Interviewer: The target is the fibronectin type-III domain-containing protein from Eucampia antarctica, or perhaps one domain of it. The site mixes greasy strand residues with charges of both signs, so a binder has to bury the first while pairing the second. Structure-based predictions, not measurements, stand behind every structure and every binding effect we discuss.
The target's sequence: MTTPSQPKPTLVEATETVISVDFSPEASVQKYELKWKDYAAQSWDSKQVEFTTSDGKINVEVTNLNPGTTYCLKLVAEGKEEGPELIVDTETIGCTPKQKTCCTVQ
The starting binder, a 79-residue minibinder: SREAERRALLRELRVYERMLRRYYERRRFLREVLAEARAAGASPAVIRHIEFQIARTEFRIIRAIFTIREILAALRALQ

In silico complex, binder last:
Amino acid sequence: MTTPSQPKPTLVEATETVISVDFSPEASVQKYELKWKDYAAQSWDSKQVEFTTSDGKINVEVTNLNPGTTYCLKLVAEGKEEGPELIVDTETIGCTPKQKTCCTVQ
Amino acid sequence: SREAERRALLRELRVYERMLRRYYERRRFLREVLAEARAAGASPAVIRHIEFQIARTEFRIIRAIFTIREILAALRALQ
Repeated sequence: MTTPSQPKPTLVEATETVISVDFSPEASVQKYELKWKDYAAQSWDSKQVEFTTSDGKINVEVTNLNPGTTYCLKLVAEGKEEGPELIVDTETIGCTPKQKTCCTVQ
Repeated sequence: SREAERRALLRELRVYERMLRRYYERRRFLREVLAEARAAGASPAVIRHIEFQIARTEFRIIRAIFTIREILAALRALQ
């Protein structure tokens, strides 16, 4: 019995501090919640997803993230099982050809 | 639609391919930094830090490759 509970969010963009994802909401679901956490963390942050269903795709951004960090993201539909996790890394702001000195301080 | 799904997967694929290219560049750069630090007699703590950053980058490379393989499999399933 395979029952896909909720869609996996699709990566749209990852910057140093923002991860943007989208997904297609199911017609039977009135509310979604996007959850995320640092891969190493014990607990999840979350926010409610505001949407209209006119175009079938909903974009959600998570901001104020740490650079160079691995995040897990998932969608949770109201009253339903959690969806699959998306694992995404934010971009680094140090240790690049332009910023060699930061590699020796960390 | 199937075409919309395909376009979304192709967009996602391009994002991960760009990320993978940046990780390869970062790994090459960090290997150069490590060699310079060793030649300069850097402390063991500095050396371990650079080595940790390389290992972390290598792990991210591996995960990006697996994600790309998953996307390609999904694209094949849509054909």
What does the starting design do with that problem?

Designer: It lays two helices across the site. On helix 1, the binder's V15 and Y16 cover the target's L11, F29 sits among C95, T96, P97, K100 and C103, and R22 forms a salt bridge with E91. On helix 2, R60 and R63 both form salt bridges with the target's D89, and E70 pairs with K8. So grease meets grease in patches, with charge pairs around them. Whether any of these designs really binds is unknown.

Interviewer: Start with helix 2 of the binder. What does the substitution A64T do?

Designer: It scores level with the starting design, which stays the working design. Neither A64 nor T64 holds a steady contact with the target. The model also loses F29's packing on the target's C103 and H49's on Q106, yet the prediction hardly moves, and the contacts don't say why.

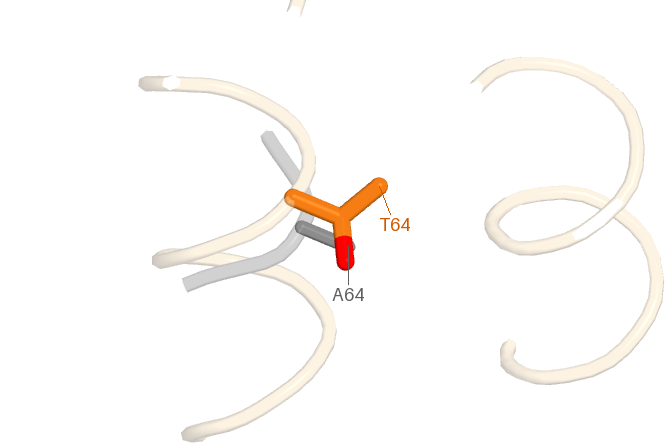
A64T in close-up, with the old side chain gray and the new one orange; no target residue (these are blue in the close-ups) is near enough to be drawn. In every panel, a dashed line is a polar contact in that particular model; the text counts only contacts that most of the models share.

Interviewer: Next, E32R on helix 1, a full reversal of charge.

Designer: No real change is predicted, and the working design stays as it is. E32 has no steady partner on the target, which probably explains why its charge matters so little. The mutant's own pose is too uncertain to read contacts from.

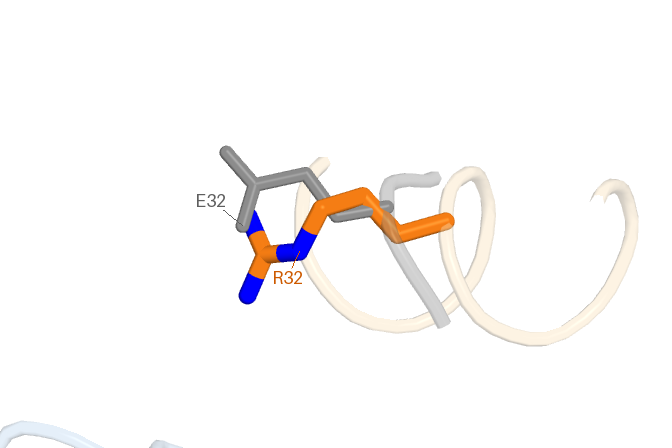
E32R in close-up, with no target residue near enough to be drawn.

Interviewer: Now a double mutant, E17L+R60Y, with one substitution on each helix.

Designer: This one is predicted to impair binding, so it is set aside. E17 touches nothing steadily, whereas R60 hydrogen-bonds to the backbone of the target's G68 and forms a salt bridge with D89. Tyrosine has no positive charge to offer D89, a likely part of the loss. Still, the two substitutions are never separated, and the mutant's pose is not reliable.

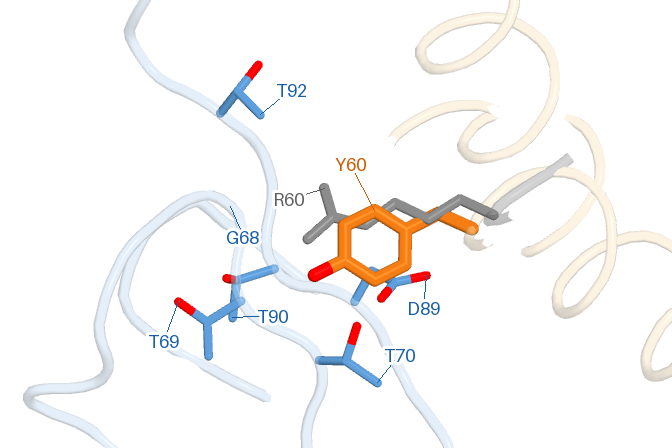
R60Y, laid onto the earlier design's pose, with the target's G68, T69, T70, D89, T90 and T92.

Interviewer: Another pair: E5D near the start of helix 1, and I50L on helix 2. Both are conservative.

Designer: The pair comes ahead in the prediction and becomes the working design. L50 now packs on the target's C103, where I50 only grazed it. D5 comes loosely near S24 and K57, where E5 had no steady contact. Both shifts could help, but nothing here tells us how to divide the credit.

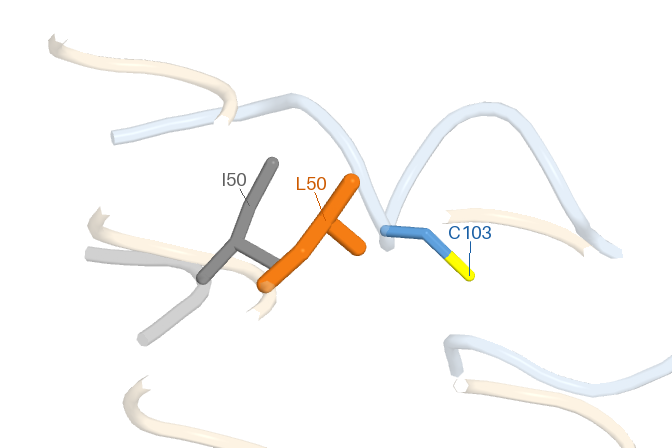
I50L beside the target's C103.

Interviewer: On that new background, Q53E on helix 2 adds a negative charge.

Designer: A predicted gain again, and E53 is carried forward. The contacts don't explain it: neither Q53 nor E53 holds on to the target, and R56 even loses its hydrogen bond to the backbone of G68. I would note the gain and leave the cause open.

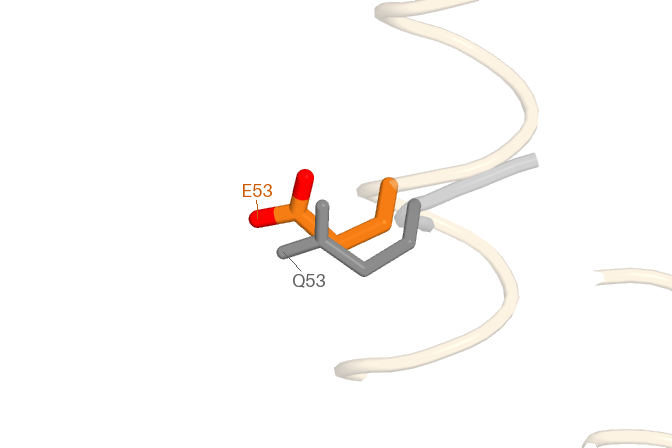
Q53E in close-up, with no target residue near enough to be drawn.

Interviewer: What about R63D, also on helix 2, which turns a positive side chain into a negative one?

Designer: It falls far behind the working design, and R63 stays. R63 packs on the target's I87 and forms a salt bridge with D89. An aspartate there would put like charge near D89, a probable reason for the large loss, though the mutant has no trustworthy pose to confirm it.

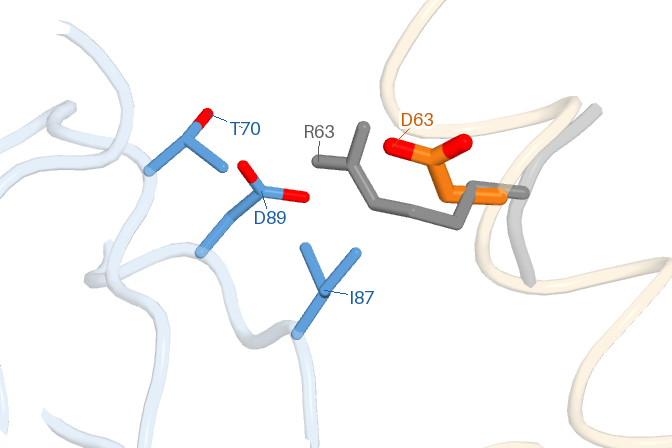
R63D, laid onto the earlier design's pose, with the target's T70, I87 and D89.

Interviewer: Back to helix 1. E12M swaps an acid for a greasy side chain of similar length.

Designer: Binding is predicted to suffer badly, and the working design is kept. E12 packs on the target's T10 and L11, and its side chain hydrogen-bonds to the backbone of L11. Methionine can cover grease but cannot make that hydrogen bond, which may be what costs so much. Its modelled pose is unreliable.

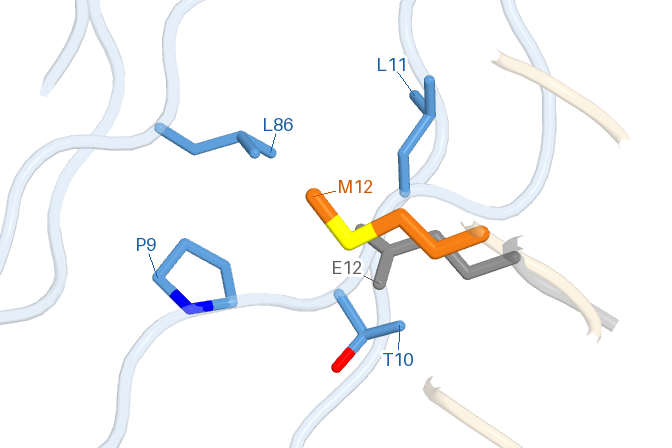
E12M beside the target's P9, T10, L11 and L86.

Interviewer: Then R22L+E36R, two substitutions on helix 1.

Designer: Far below the working design, so neither is kept. R22 holds a salt bridge with the target's E91, which leucine cannot replace. E36 has no steady contact in the design being changed. The lost charge pair is the natural suspect, but the pair was tried only together, and again the mutant's pose is doubtful.

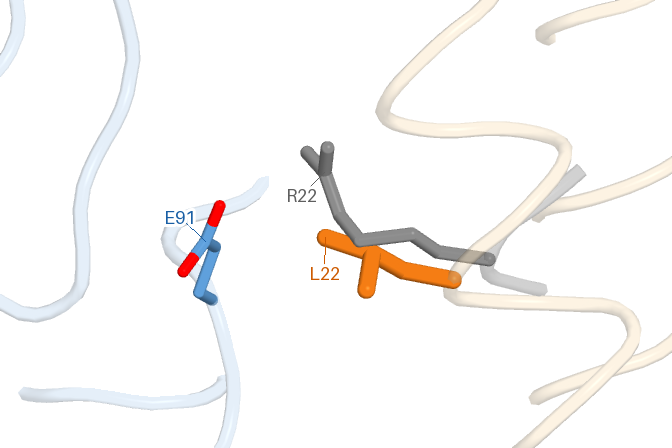
R22L beside the target's E91.

Interviewer: Y16F, still on helix 1, removes a single hydroxyl.

Designer: A large predicted gain, and F16 joins the working design. Both side chains pack on the target's L11, so the main contact survives. Phenylalanine is the less polar of the two, which plausibly suits a leucine better. Elsewhere, the binder's Y23 now hydrogen-bonds to D89 and R63 to T70.

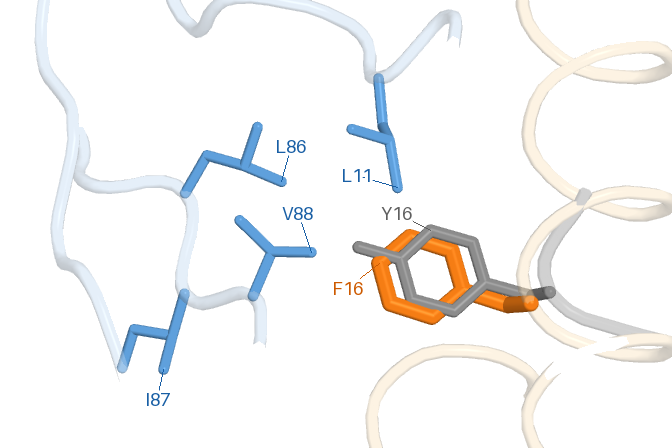
Y16F beside the target's L11, L86, I87 and V88.

Interviewer: Position 12 again, with E12Q. The size is nearly the same, but the charge is gone.

Designer: Far behind once more, and E12 remains. Glutamine is polar and about as long, so size and polarity alone don't seem to be enough; the negative charge appears to matter too. The mutant's contacts can't be read with confidence.

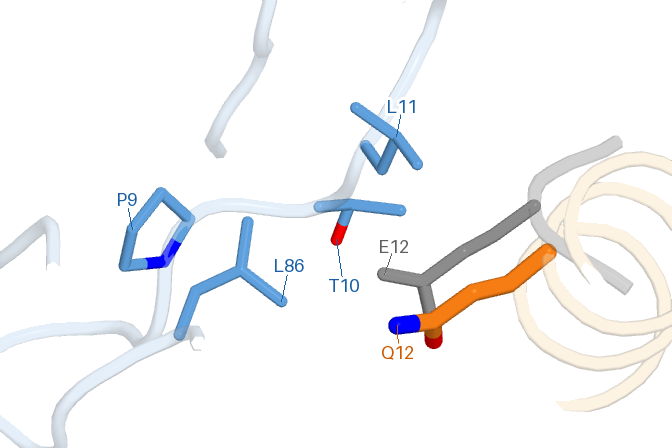
E12Q beside the target's P9, T10, L11 and L86.

Interviewer: Q79N, at the binder's last residue, in a loop?

Designer: It makes no difference in the prediction, and Q79 stays. Neither side chain has a steady contact with the target, so a small change in length has little to act on.

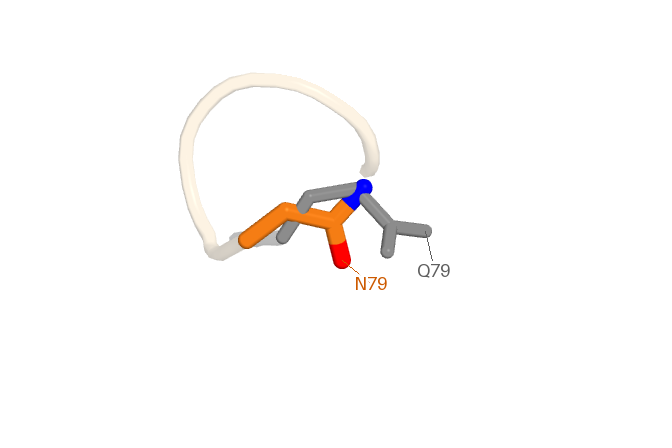
Q79N in close-up, with no target residue near enough to be drawn.

Interviewer: One residue earlier, at the end of helix 2, L78F brings in an aromatic ring.

Designer: That mutant ranks about even with the working design, which is unchanged. F78 finds no steady contact, just as L78 had none. F16 picks up packing on the target's L86, but the prediction gives no visible credit for it.

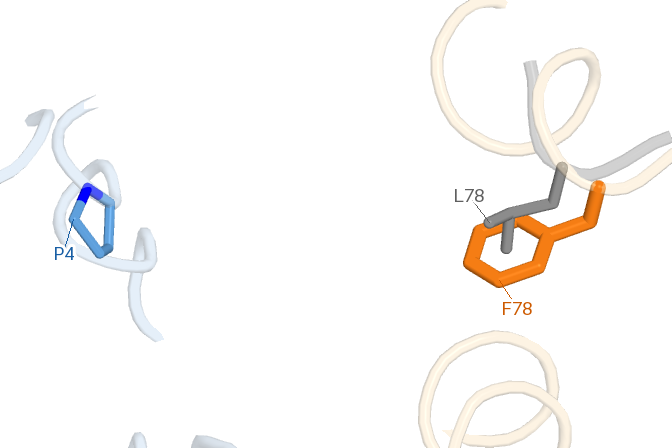
L78F, with the target's P4.

Interviewer: E12D keeps the acid and shortens it.

Designer: The predicted loss is large, and E12 holds its place. Charge alone is evidently not enough either. Aspartate's shorter side chain may not serve both the packing on T10 and L11 and the hydrogen bond to L11's backbone, but the mutant's pose is too unsure to show it.

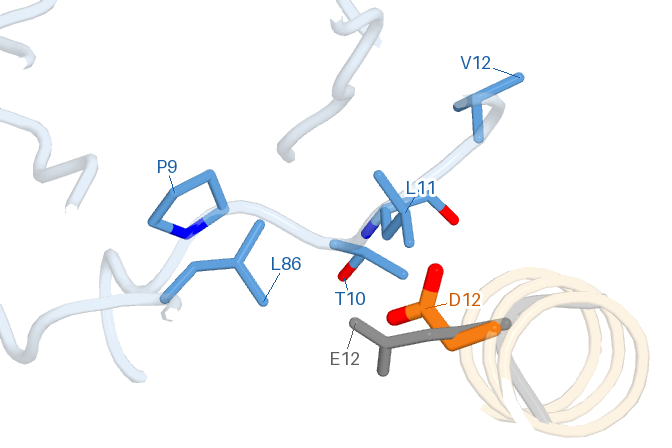
E12D, laid onto the earlier design's pose, with the target's P9, T10, L11, V12 and L86.

Interviewer: R26K, on helix 1, keeps the positive charge.

Designer: It scores below the working design and is dropped. R26 packs on the target's T92 and hydrogen-bonds to the backbone of C95; K26 keeps only a hydrogen bond to T92. Lysine has fewer groups to bond with, a likely handicap. H49 gains packing on V105, while L50 loses its packing on C103.

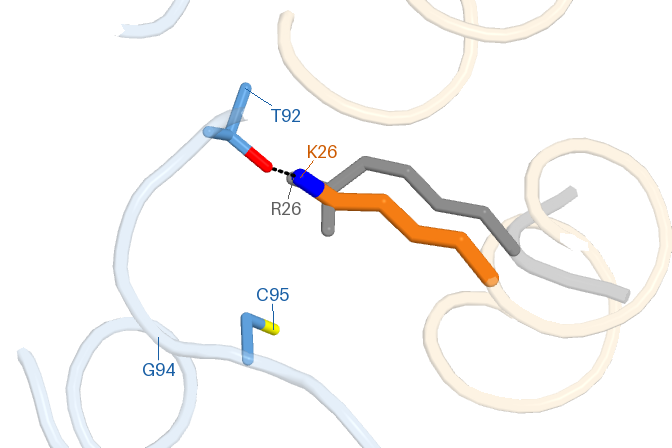
R26K beside the target's T92, G94 and C95.

Interviewer: D5W, near the start of helix 1, replaces the small acid with a large aromatic.

Designer: Far behind in the prediction, so D5 stays. In the current working design D5 hydrogen-bonds to the target's S24 and forms a salt bridge with K57. W5 has no steady contact at all: its bulk brings no packing to make up for the lost charge pair.

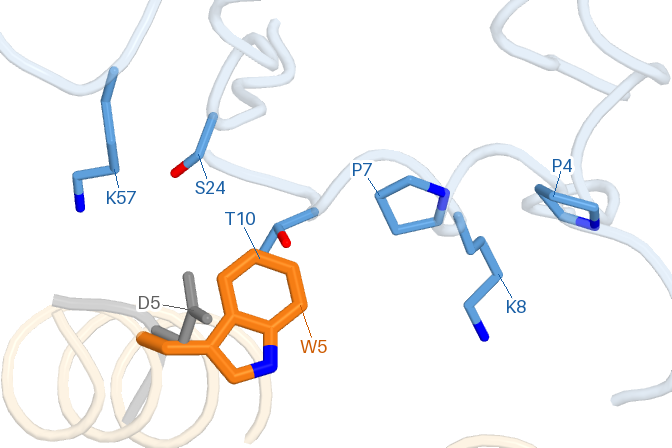
D5W with the target's P4, P7, K8, T10, S24 and K57.

Interviewer: E12Q returns, now with Y23H, both on helix 1.

Designer: Another steep predicted drop, and both are left out. E12Q alone already falls far behind, so this mutant says little about Y23H. Y23 does lose its place in a model where it hydrogen-bonds to D89, but the new pose isn't dependable enough to show what H23 does.

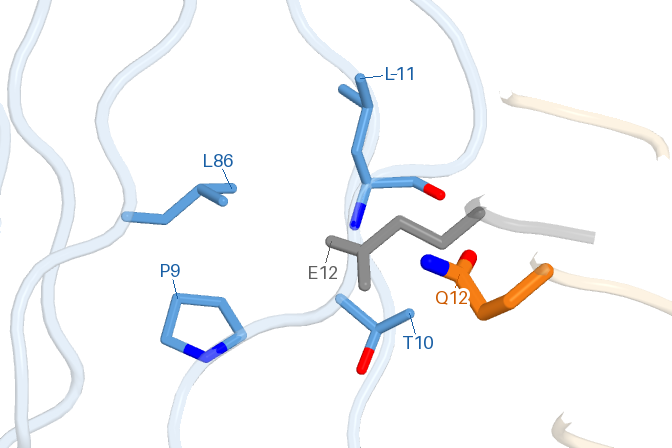
E12Q, from the E12Q+Y23H mutant, beside the target's P9, T10, L11 and L86.

Interviewer: A8R, on helix 1, puts a long positive side chain where there was a small one.

Designer: This is predicted to impair binding, and A8 is kept. A8 only brushes the target's T10, D22 and K57, while R8 does pack on T10. But D5 loses its salt bridge with K57, and the binder's R11 ends up close to that same lysine. Crowding positive charge around K57 is a plausible cause.

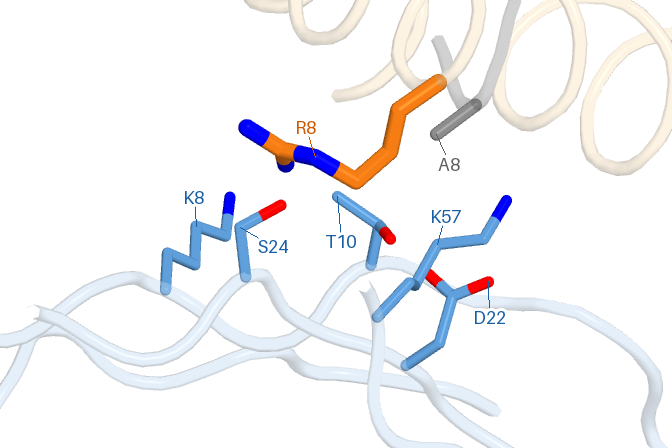
A8R with the target's K8, T10, D22, S24 and K57.

Interviewer: D5V+H49F, one substitution on each helix, both toward grease.

Designer: The pair comes out behind, and the working design stands. F49 packs on the target's C95, C103 and Q106, where H49 packs on Q106 alone. V5, however, gives up the contacts with S24 and K57, and L50 lets go of C103. The lost charge pair may outweigh the added packing, though the two are not tested apart.

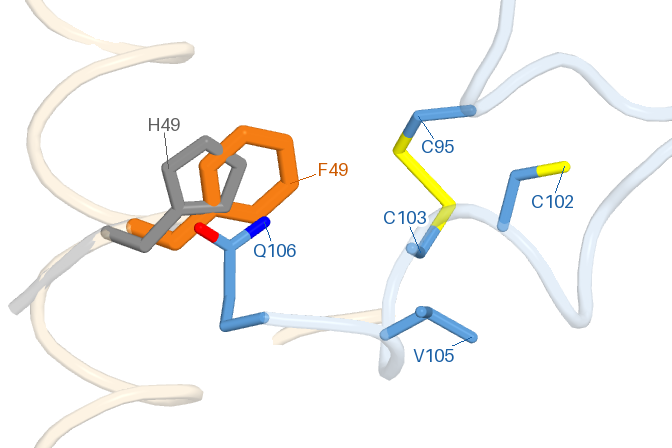
H49F with the target's C95, C102, C103, V105 and Q106.

Interviewer: And E12H, again at position 12?

Designer: Far below the working design, which is left unchanged. The whole binder shifts in the model, and H12 now packs on and hydrogen-bonds to the target's Y39. Histidine lacks glutamate's acid group, so it probably cannot hold the original placement.

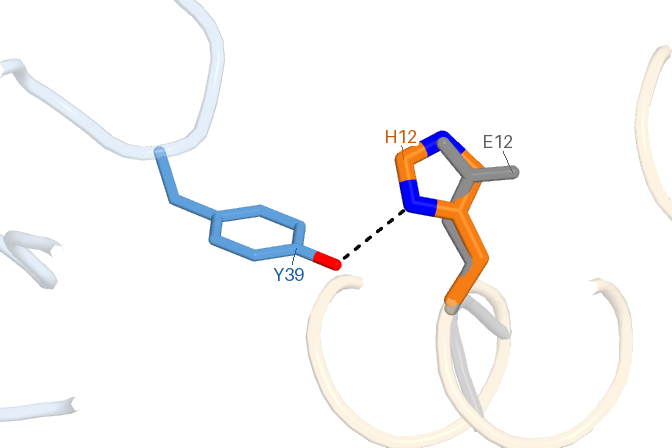
E12H beside the target's Y39, with the old binder laid onto the new pose.

Interviewer: So which design stands at the end?

Designer: The one carrying E5D, I50L, Q53E and Y16F, predicted to be far better than the start.
Its sequence: SREADRRALLRELRVFERMLRRYYERRRFLREVLAEARAAGASPAVIRHLEFEIARTEFRIIRAIFTIREILAALRALQ

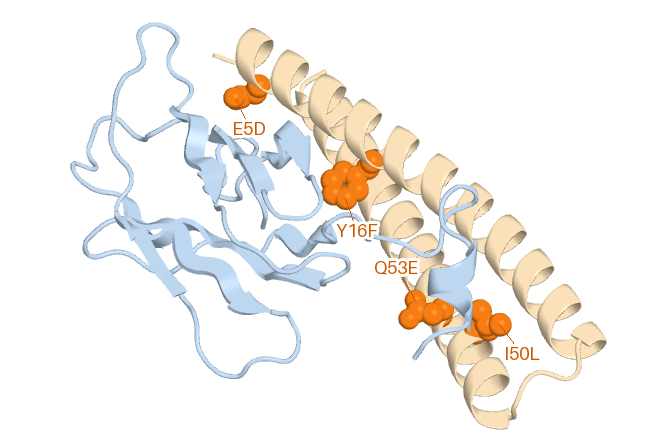
The whole final complex, target pale blue and binder pale orange, with the side chains that differ from the start as orange spheres.

Interviewer: What does this target want from a binder, then?

Designer: The predictions favor a glutamate at position 12 above all. Methionine, glutamine, aspartate and histidine all fall far behind, so length and negative charge seem to be needed together, beside T10 and L11. Close by, they favor a greasy aromatic at 16 against L11, with phenylalanine well ahead of tyrosine.

Around that core, charges should oppose the target's. An acid at 5 suits K57, and tryptophan there does badly; whether aspartate beats glutamate is unresolved, since E5D came with I50L. Extra positive charge at position 8 is best avoided. Arginine at 63 suits D89, and arginine at 26 is preferred to lysine near T92 and C95. Arginines at 22 and 60 look valuable against E91 and D89, but each was changed only alongside another residue. Leucine at 50 packs on C103, again with shared credit.

Positions 32, 64, 78 and 79 appear tolerant of the substitutions tried. Glutamate at 53 is favored for reasons the contacts don't reveal.